Target: ribonuclease VapC22 from the PVC group.

Target sequence: MIVADTHVVIWDALEPGKLSTAAKRALTQADRTDGILICEITLWEIAMLMKKKRLAVDADYQTFIDLVLQSRNYILQNLTPAIADASVNIDLGKNKDPADHIIAATAQIKGVSLISADNLIQTSLAVKTIW

Starting minibinder: QSAEEKAYDSLTPEQKRRADALMEAARRSSDRAAGERIVKRYLLDAYVRGHGGDVEEYLARIQ

This is the structural model for those sequences.
Amino acid sequence: MIVADTHVVIWDALEPGKLSTAAKRALTQADRTDGILICEITLWEIAMLMKKKRLAVDADYQTFIDLVLQSRNYILQNLTPAIADASVNIDLGKNKDPADHIIAATAQIKGVSLISADNLIQTSLAVKTIW
Amino acid sequence: QSAEEKAYDSLTPEQKRRADALMEAARRSSDRAAGERIVKRYLLDAYVRGHGGDVEEYLARIQ
């Protein structure tokens, strides 16, 4: 089991060529076994990116996200008290993005790796990353 | 109308034949849930990227 960050979910759906070889392998492995954790905050981030036209998809948000969620063995992870507490205490260096903190804290609490291309997250000792 | 129905209805006749072949393969798969995810992946690729790739690659993943 692994956690995918928001960009990984987007790239896997729209631009899989931007995924590293290790990220593609990790997604395929988890898809076939115990699943890919996706934080509920990622659903909100994708909606915001589409609203602000930072993400161009020729489909409405609900149609797009429903197809994405059905296309892989995704497991939605809610924001639990434990994850919320970890998210405000996790050290991601100069990365201060609240969504990244919640996603990394999810991987930390679950004891699993995070697929992320973010250099600040990759260099953090708080979570093991795959890229 | 569901996301799957919207995607399927948007397909060309050739793409619909490919989707139908994948749906039939998924119905016969020993892991039906995994097979259905491959069908949904084809629909996603065709609907949002305008190209589903080689149907044989999707069929090979349905076992």

All structures and outcomes here are model predictions, and none has been tested experimentally.

## Round 1

Introduce K40W/L44N/Y47V/R49N into the starting design and predicted binding declines steeply. The model can no longer place the binder reliably. All four swaps fall in binder helix 3, where Leu44 nestles among the target's Ala13, Phe64, Leu67 and Val68, and Tyr47 covers its Ala59, Thr63 and Leu67. Polar asparagine and short valine probably serve this largely nonpolar surface poorly, though neither is tried alone.

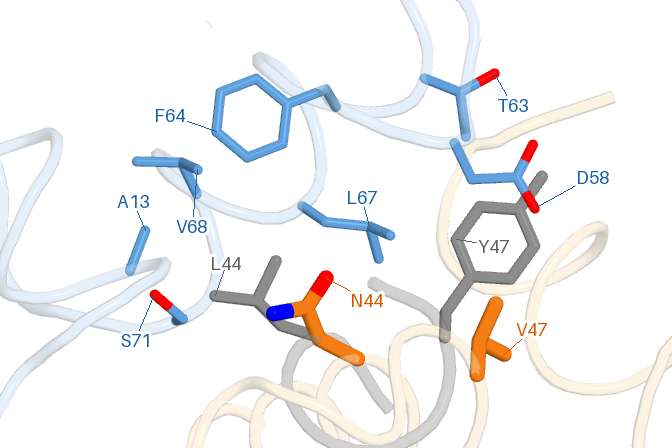
L44N/Y47V overlaid on the earlier pose near target Ala13, Thr63, Phe64, Leu67 and Val68, with old side chains gray, new ones orange and target residues blue. The close-ups each come from a single predicted structure, whose polar contacts are dashed; the discussion ignores those that don't recur across predictions.

## Round 2

According to the prediction, the K6N variant binds worse than the working design, still the starting sequence. Lys6, in binder helix 1, forms a salt bridge with target Asp60 and leans on Thr63. The shorter, neutral asparagine only grazes Thr63, so the lost charge pair is a likely cause. Binder Val48 also loses touch with target Leu14 and Val57.

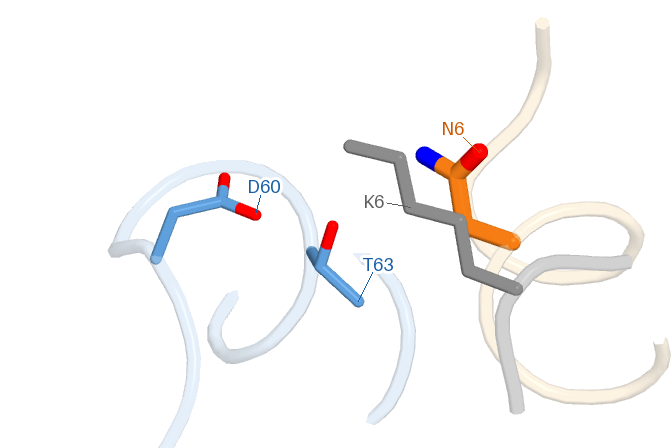
K6N with target Asp60 and Thr63.

## Round 3

Binding-wise, the A7M/R37M/K40E/Y47V variant is predicted to be severely impaired. The binder docks differently. Its Arg37 had paired with target Asp31, whereas Met37 lies against Asp58. Positions 7, 40 and 47, which held the target's Leu67, Gln70 and neighboring residues, have no lasting partners. Which swap displaces the binder is unclear.

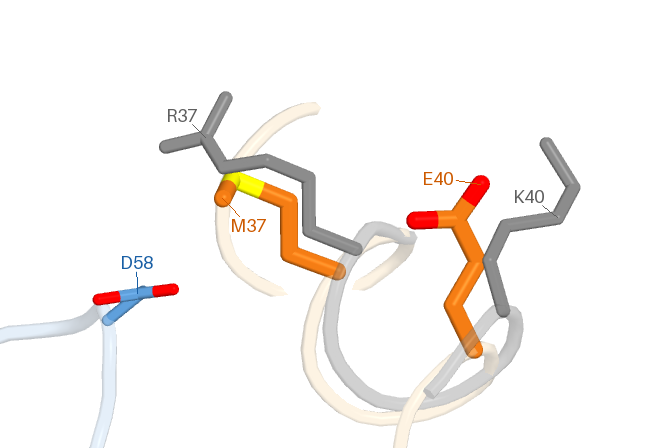
R37M/K40E with target Asp58, the old binder overlaid on the new pose.

## Round 4

The R18N variant is predicted to bind more avidly than the working design, and takes its place. Position 18, in binder helix 2, makes no sustained contact with the target as either residue. Elsewhere, binder Arg37 picks up target Ser71, while Val48 lets go of Leu14 and Val57, as it did in round 2. The contacts offer no clear explanation for the gain.

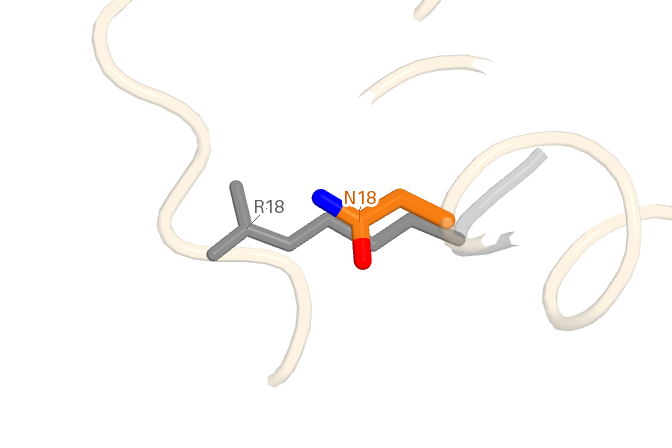
R18N, with no target residue near enough to draw.

## Round 5

Predicted affinity following R37E/K40E/L43E/L44Y turns out much lower. No dependable binding mode emerges. Three glutamates enter binder helix 3, one replacing the arginine that pairs with target Asp31, which may turn attraction into repulsion. Tyrosine may also be too bulky for the hydrophobic site of binder Leu44. These effects cannot be separated.

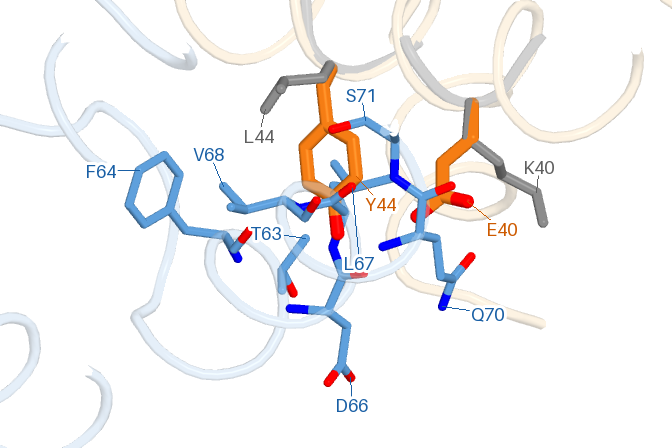
L44Y/K40E overlaid on the earlier pose near target Phe64, Leu67, Val68 and Gln70.

## Round 6

In this model, R41K/L43F/L44I/D45E appears to leave the binder far worse at binding. Its placement becomes uncertain, although each swap stays within a chemical family. Binder Arg41 holds target Asp12 through both a salt bridge and a hydrogen bond to the backbone, and isoleucine branches closer to the main chain than Leu44 does. Exact shape may matter at these sites, but the swaps at the peripheral positions 43 and 45 could contribute too.

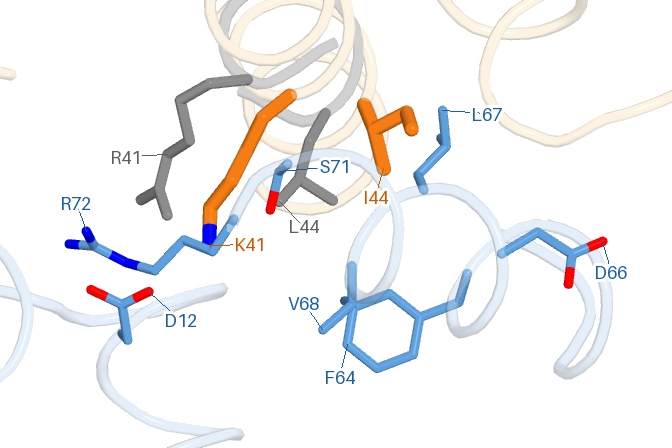
L44I/R41K overlaid on the earlier pose near target Asp12, Phe64, Leu67 and Val68.

## Round 7

Introduce D45M and what you get is a decline in predicted binding. Binder Asp45, in helix 3, only brushes target Ala13, while methionine settles against it. Binder Arg37 also gains a hydrogen bond to the backbone of target Asp31, and Val48 regains Leu14. These added contacts do not explain the decline, and the working design keeps its aspartate.

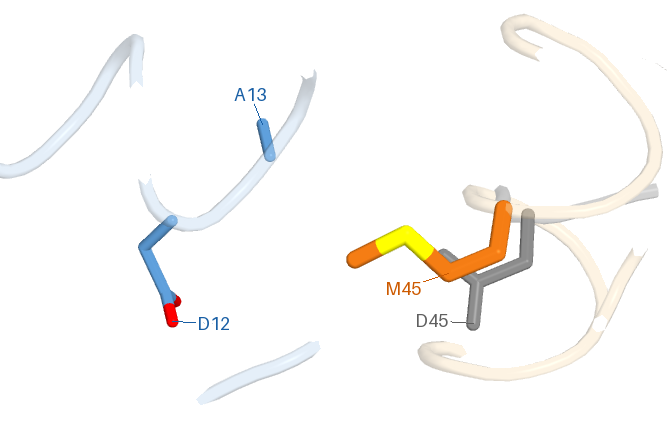
D45M with target Asp12 and Ala13.

## Round 8

According to the prediction, the R37V/R41F/Y47A/V48F variant binds far worse than the working design. The model finds no convincing arrangement for the pair. The binder gives up the arginines that pair with target Asp31 and Asp12, loses the tyrosine ring over Ala59 and Thr63, and puts a large ring beside Phe64. Lost salt bridges and a poor fit plausibly combine.

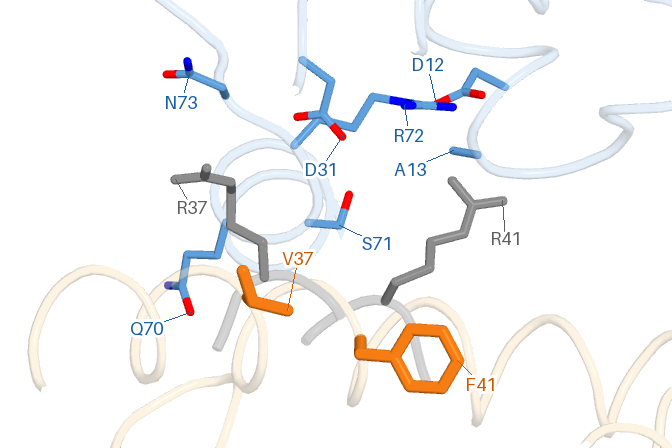
R41F/R37V overlaid on the earlier pose near target Asp12, Asp31, Ser71 and Arg72.

## Round 9

Binding-wise, the K40I variant is essentially unchanged in the model. Lys40, in binder helix 3, hydrogen-bonds to target Gln70. Isoleucine cannot, but it spreads across Leu67, Gln70 and Ser71, while binder Arg41 loses Ser71. Broader nonpolar contact seems to roughly offset the lost bond. The swap is not kept in this round.

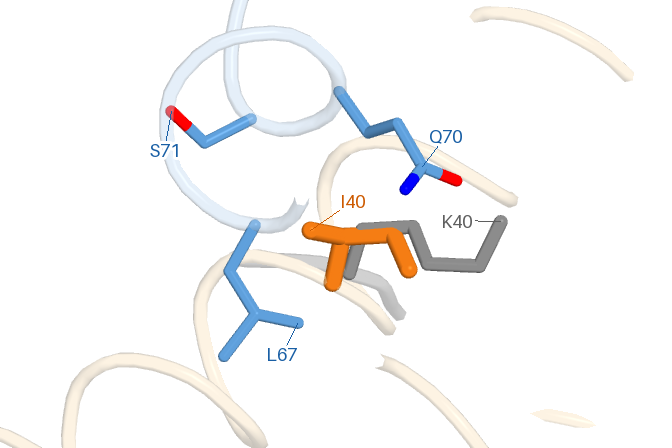
K40I with target Leu67, Gln70 and Ser71.

## Round 10

The V48A variant is expected to bind less avidly than the working design. Both side chains, in binder helix 3, touch target Phe64, but alanine has less surface to bury and probably fills the space less well. Elsewhere, binder Arg41 sits more snugly against target Asp12, and Arg37 loses Ser71.

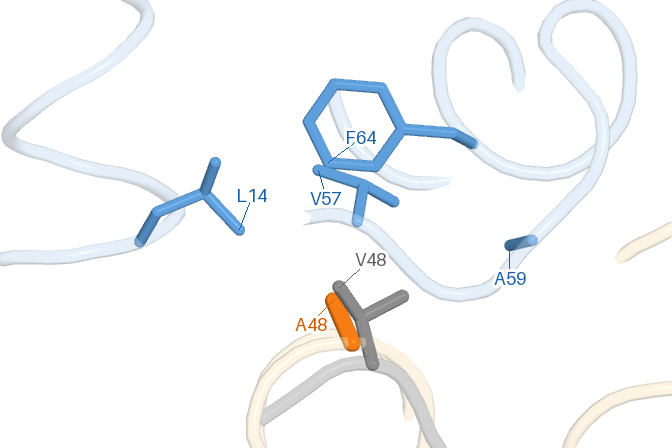
V48A with target Leu14, Val57, Ala59 and Phe64.

## Round 11

Predicted affinity following K40S/L43W/L44T/R49A turns out far lower. The binder has no well-defined position on the target. Serine shortens the side chain that reached target Gln70, and alanine trims the one lying along Leu14 and Pro16. A small, polar threonine in place of binder Leu44 is a reasonable suspect, though the four swaps are only seen together.

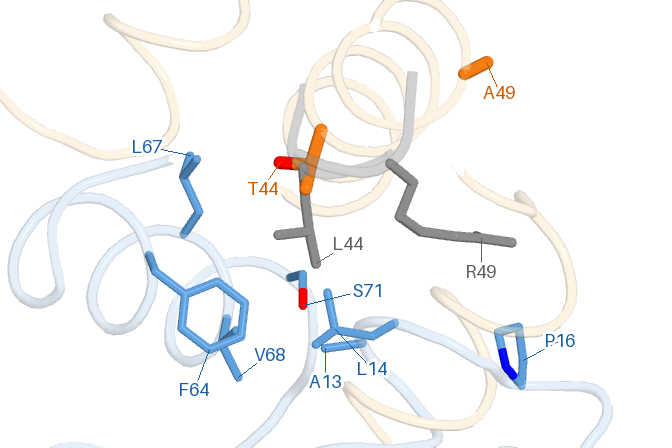
L44T/R49A overlaid on the earlier pose near target Leu14, Pro16, Phe64 and Leu67.

## Round 12

In this model, S30K/E36Q/K40I/R49N appears to leave the binder better at binding. All four swaps join R18N in the working design. Binder Ile40 again trades the hydrogen bond for contact with target Leu67, Gln70 and Ser71. Asn49 only skims target Leu14, where arginine lay along both Leu14 and Pro16. Binder positions 30, in a loop, and 36, in helix 3, stay clear of the target before and after. Since K40I alone was neutral, the gain presumably involves the other swaps, but the contacts do not show how.

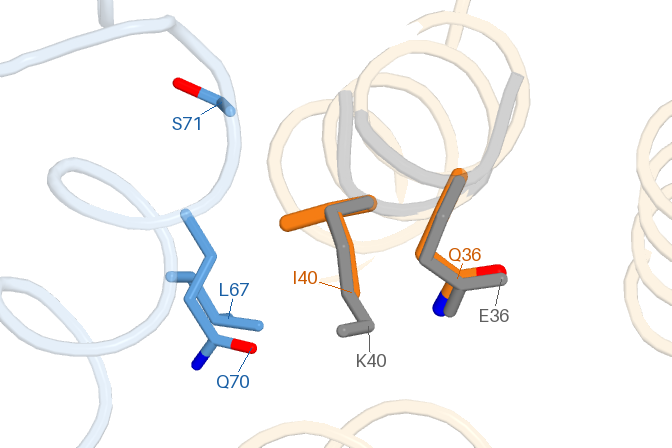
K40I/E36Q with target Leu67, Gln70 and Ser71.

## Round 13

Introduce A3D/R37Q/L44E/Y47P and predicted binding drops sharply. The complex cannot be modelled with any certainty. Binder Ala3 sits by target Asp66, which could repel an aspartate, and Arg37 lies along Ser71, Arg72 and Asn73, where glutamine has less reach. Glutamate at binder position 44 would bury a charge among hydrophobic residues, and proline at 47 could distort helix 3. Any of these might be responsible.

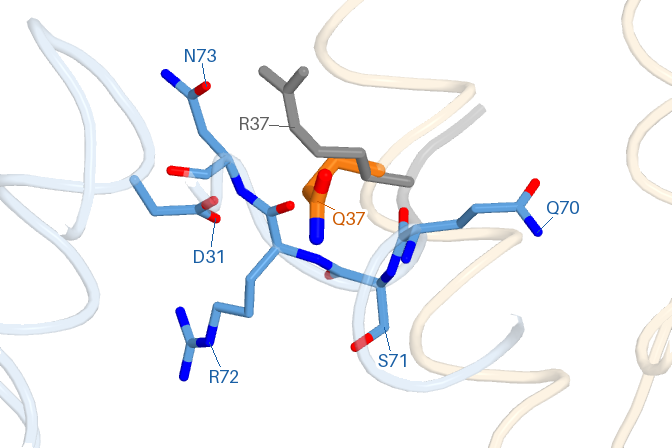
R37Q overlaid on the earlier pose near target Asp31, Ser71, Arg72 and Asn73.

## Round 14

According to the prediction, the E4A variant binds about as well as the working design. Glu4, in binder helix 1, makes only glancing contact with target Leu67 and Gln70, and alanine still just reaches Leu67. This edge position seems to contribute little, and the glutamate stays.

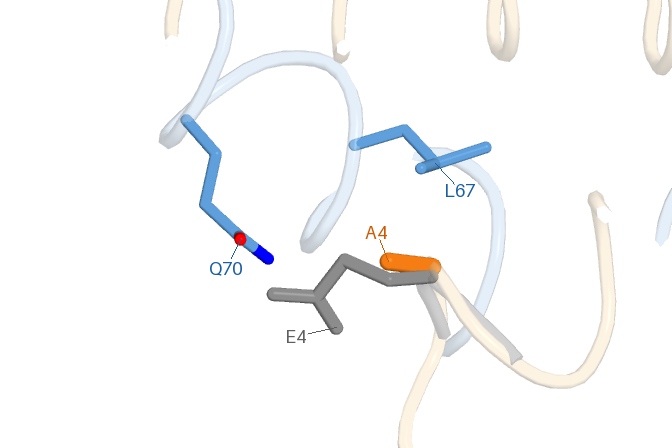
E4A with target Leu67 and Gln70.

## Round 15

Binding-wise, the V48A variant of the current working design is predicted to be impaired. Binder Val48 now touches target Leu14, Val57 and Phe64, and alanine keeps only Phe64. A new hydrogen bond from binder Arg37 to the backbone of target Asp31 apparently does not compensate. As in round 10, alanine looks too small for this hydrophobic patch.

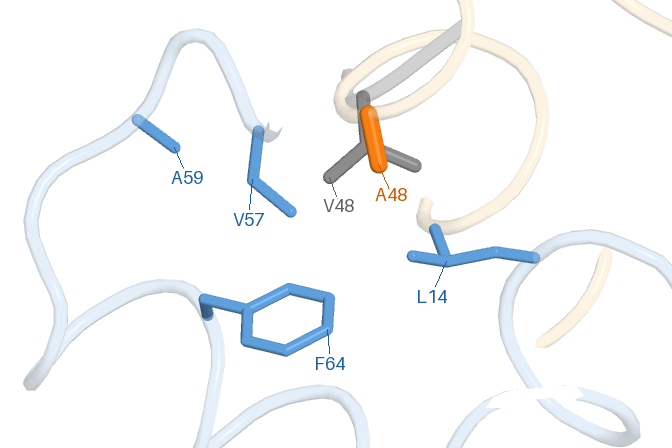
V48A with target Leu14, Val57, Ala59 and Phe64.

## Round 16

The V48M variant is predicted to bind less avidly than the working design. Methionine keeps valine's three partners and adds target Ala59. Binder Arg37 and Asn49 gain hydrogen bonds to the backbone of target Asp31 and Leu14, respectively, but Tyr47 loses Thr63. The longer, more flexible side chain may unsettle its neighbor. With alanine also disfavored, the site seems to prefer valine's compact, intermediate size.

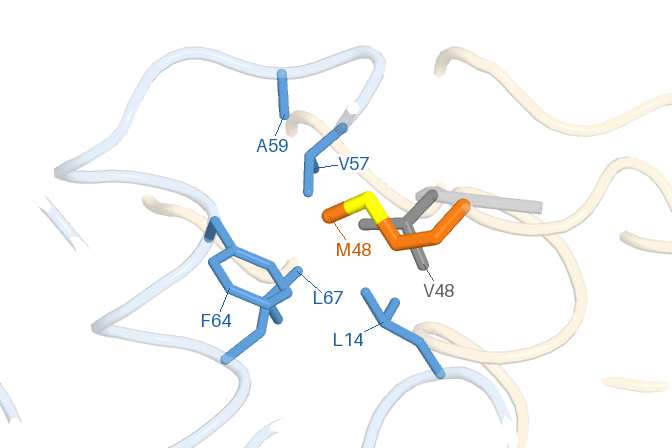
V48M with target Leu14, Val57, Ala59, Phe64 and Leu67.

## Round 17

Predicted affinity following A3S/K6A/R41K/Y47F turns out lower. Binder Ser3 keeps alanine's contacts and adds a hydrogen bond to target Asp66, and Phe47 retains all of tyrosine's partners. Ala6, however, loses target Asp60 and Thr63. Lys41 hydrogen-bonds to the backbone of target Asp12 and Ala13 and touches Ser71, but lacks arginine's salt bridge. The two missing charge pairs are a plausible cause, consistent with round 2, although no swap is isolated here.

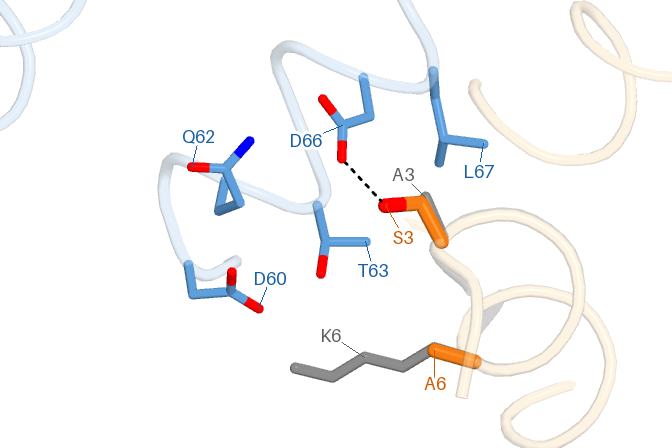
A3S/K6A with target Asp60, Thr63, Asp66 and Leu67.

## What the predictions favor

The best design is the one from round 12, carrying R18N/S30K/E36Q/K40I/R49N. It is predicted to bind far better than the starting sequence, with a confidently modelled interface.

Final sequence: QSAEEKAYDSLTPEQKRNADALMEAARRSKDRAAGQRIVIRYLLDAYVNGHGGDVEEYLARIQ

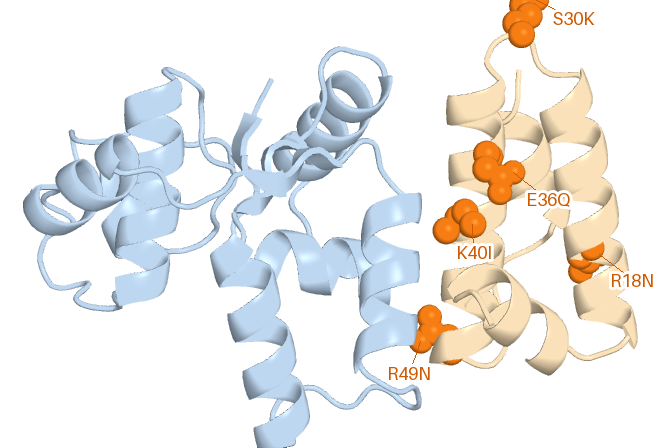
The final complex, with the target pale blue, the binder pale orange and the side chains that differ from the start as orange spheres.

The predictions favor a closely fitted hydrophobic face on binder helix 3. That means leucine at 44 against target Ala13, Phe64, Leu67 and Val68, an aromatic ring at 47 over Ala59, Thr63 and Leu67, and valine at 48 against Leu14, Val57 and Phe64. Binder position 40 accepts lysine or isoleucine, and the small Ala3 and Ala7 let helix 1 lie against target Leu67.

Around this core, the favored designs keep long, positive side chains: binder Lys6 for target Asp60, Arg41 for Asp12, and Arg37 along Ser71, Arg72 and Asn73. The salt bridge from Arg37 to target Asp31 is absent from the best design and seems dispensable.

The predictions argue against removing the charge at binder position 6, putting alanine or methionine at 48, or putting methionine at 45. Every variant that replaces Leu44 fares far worse, though always with other swaps present. Extra contacts alone are a poor guide, and both predicted gains include swaps at positions that do not touch the target.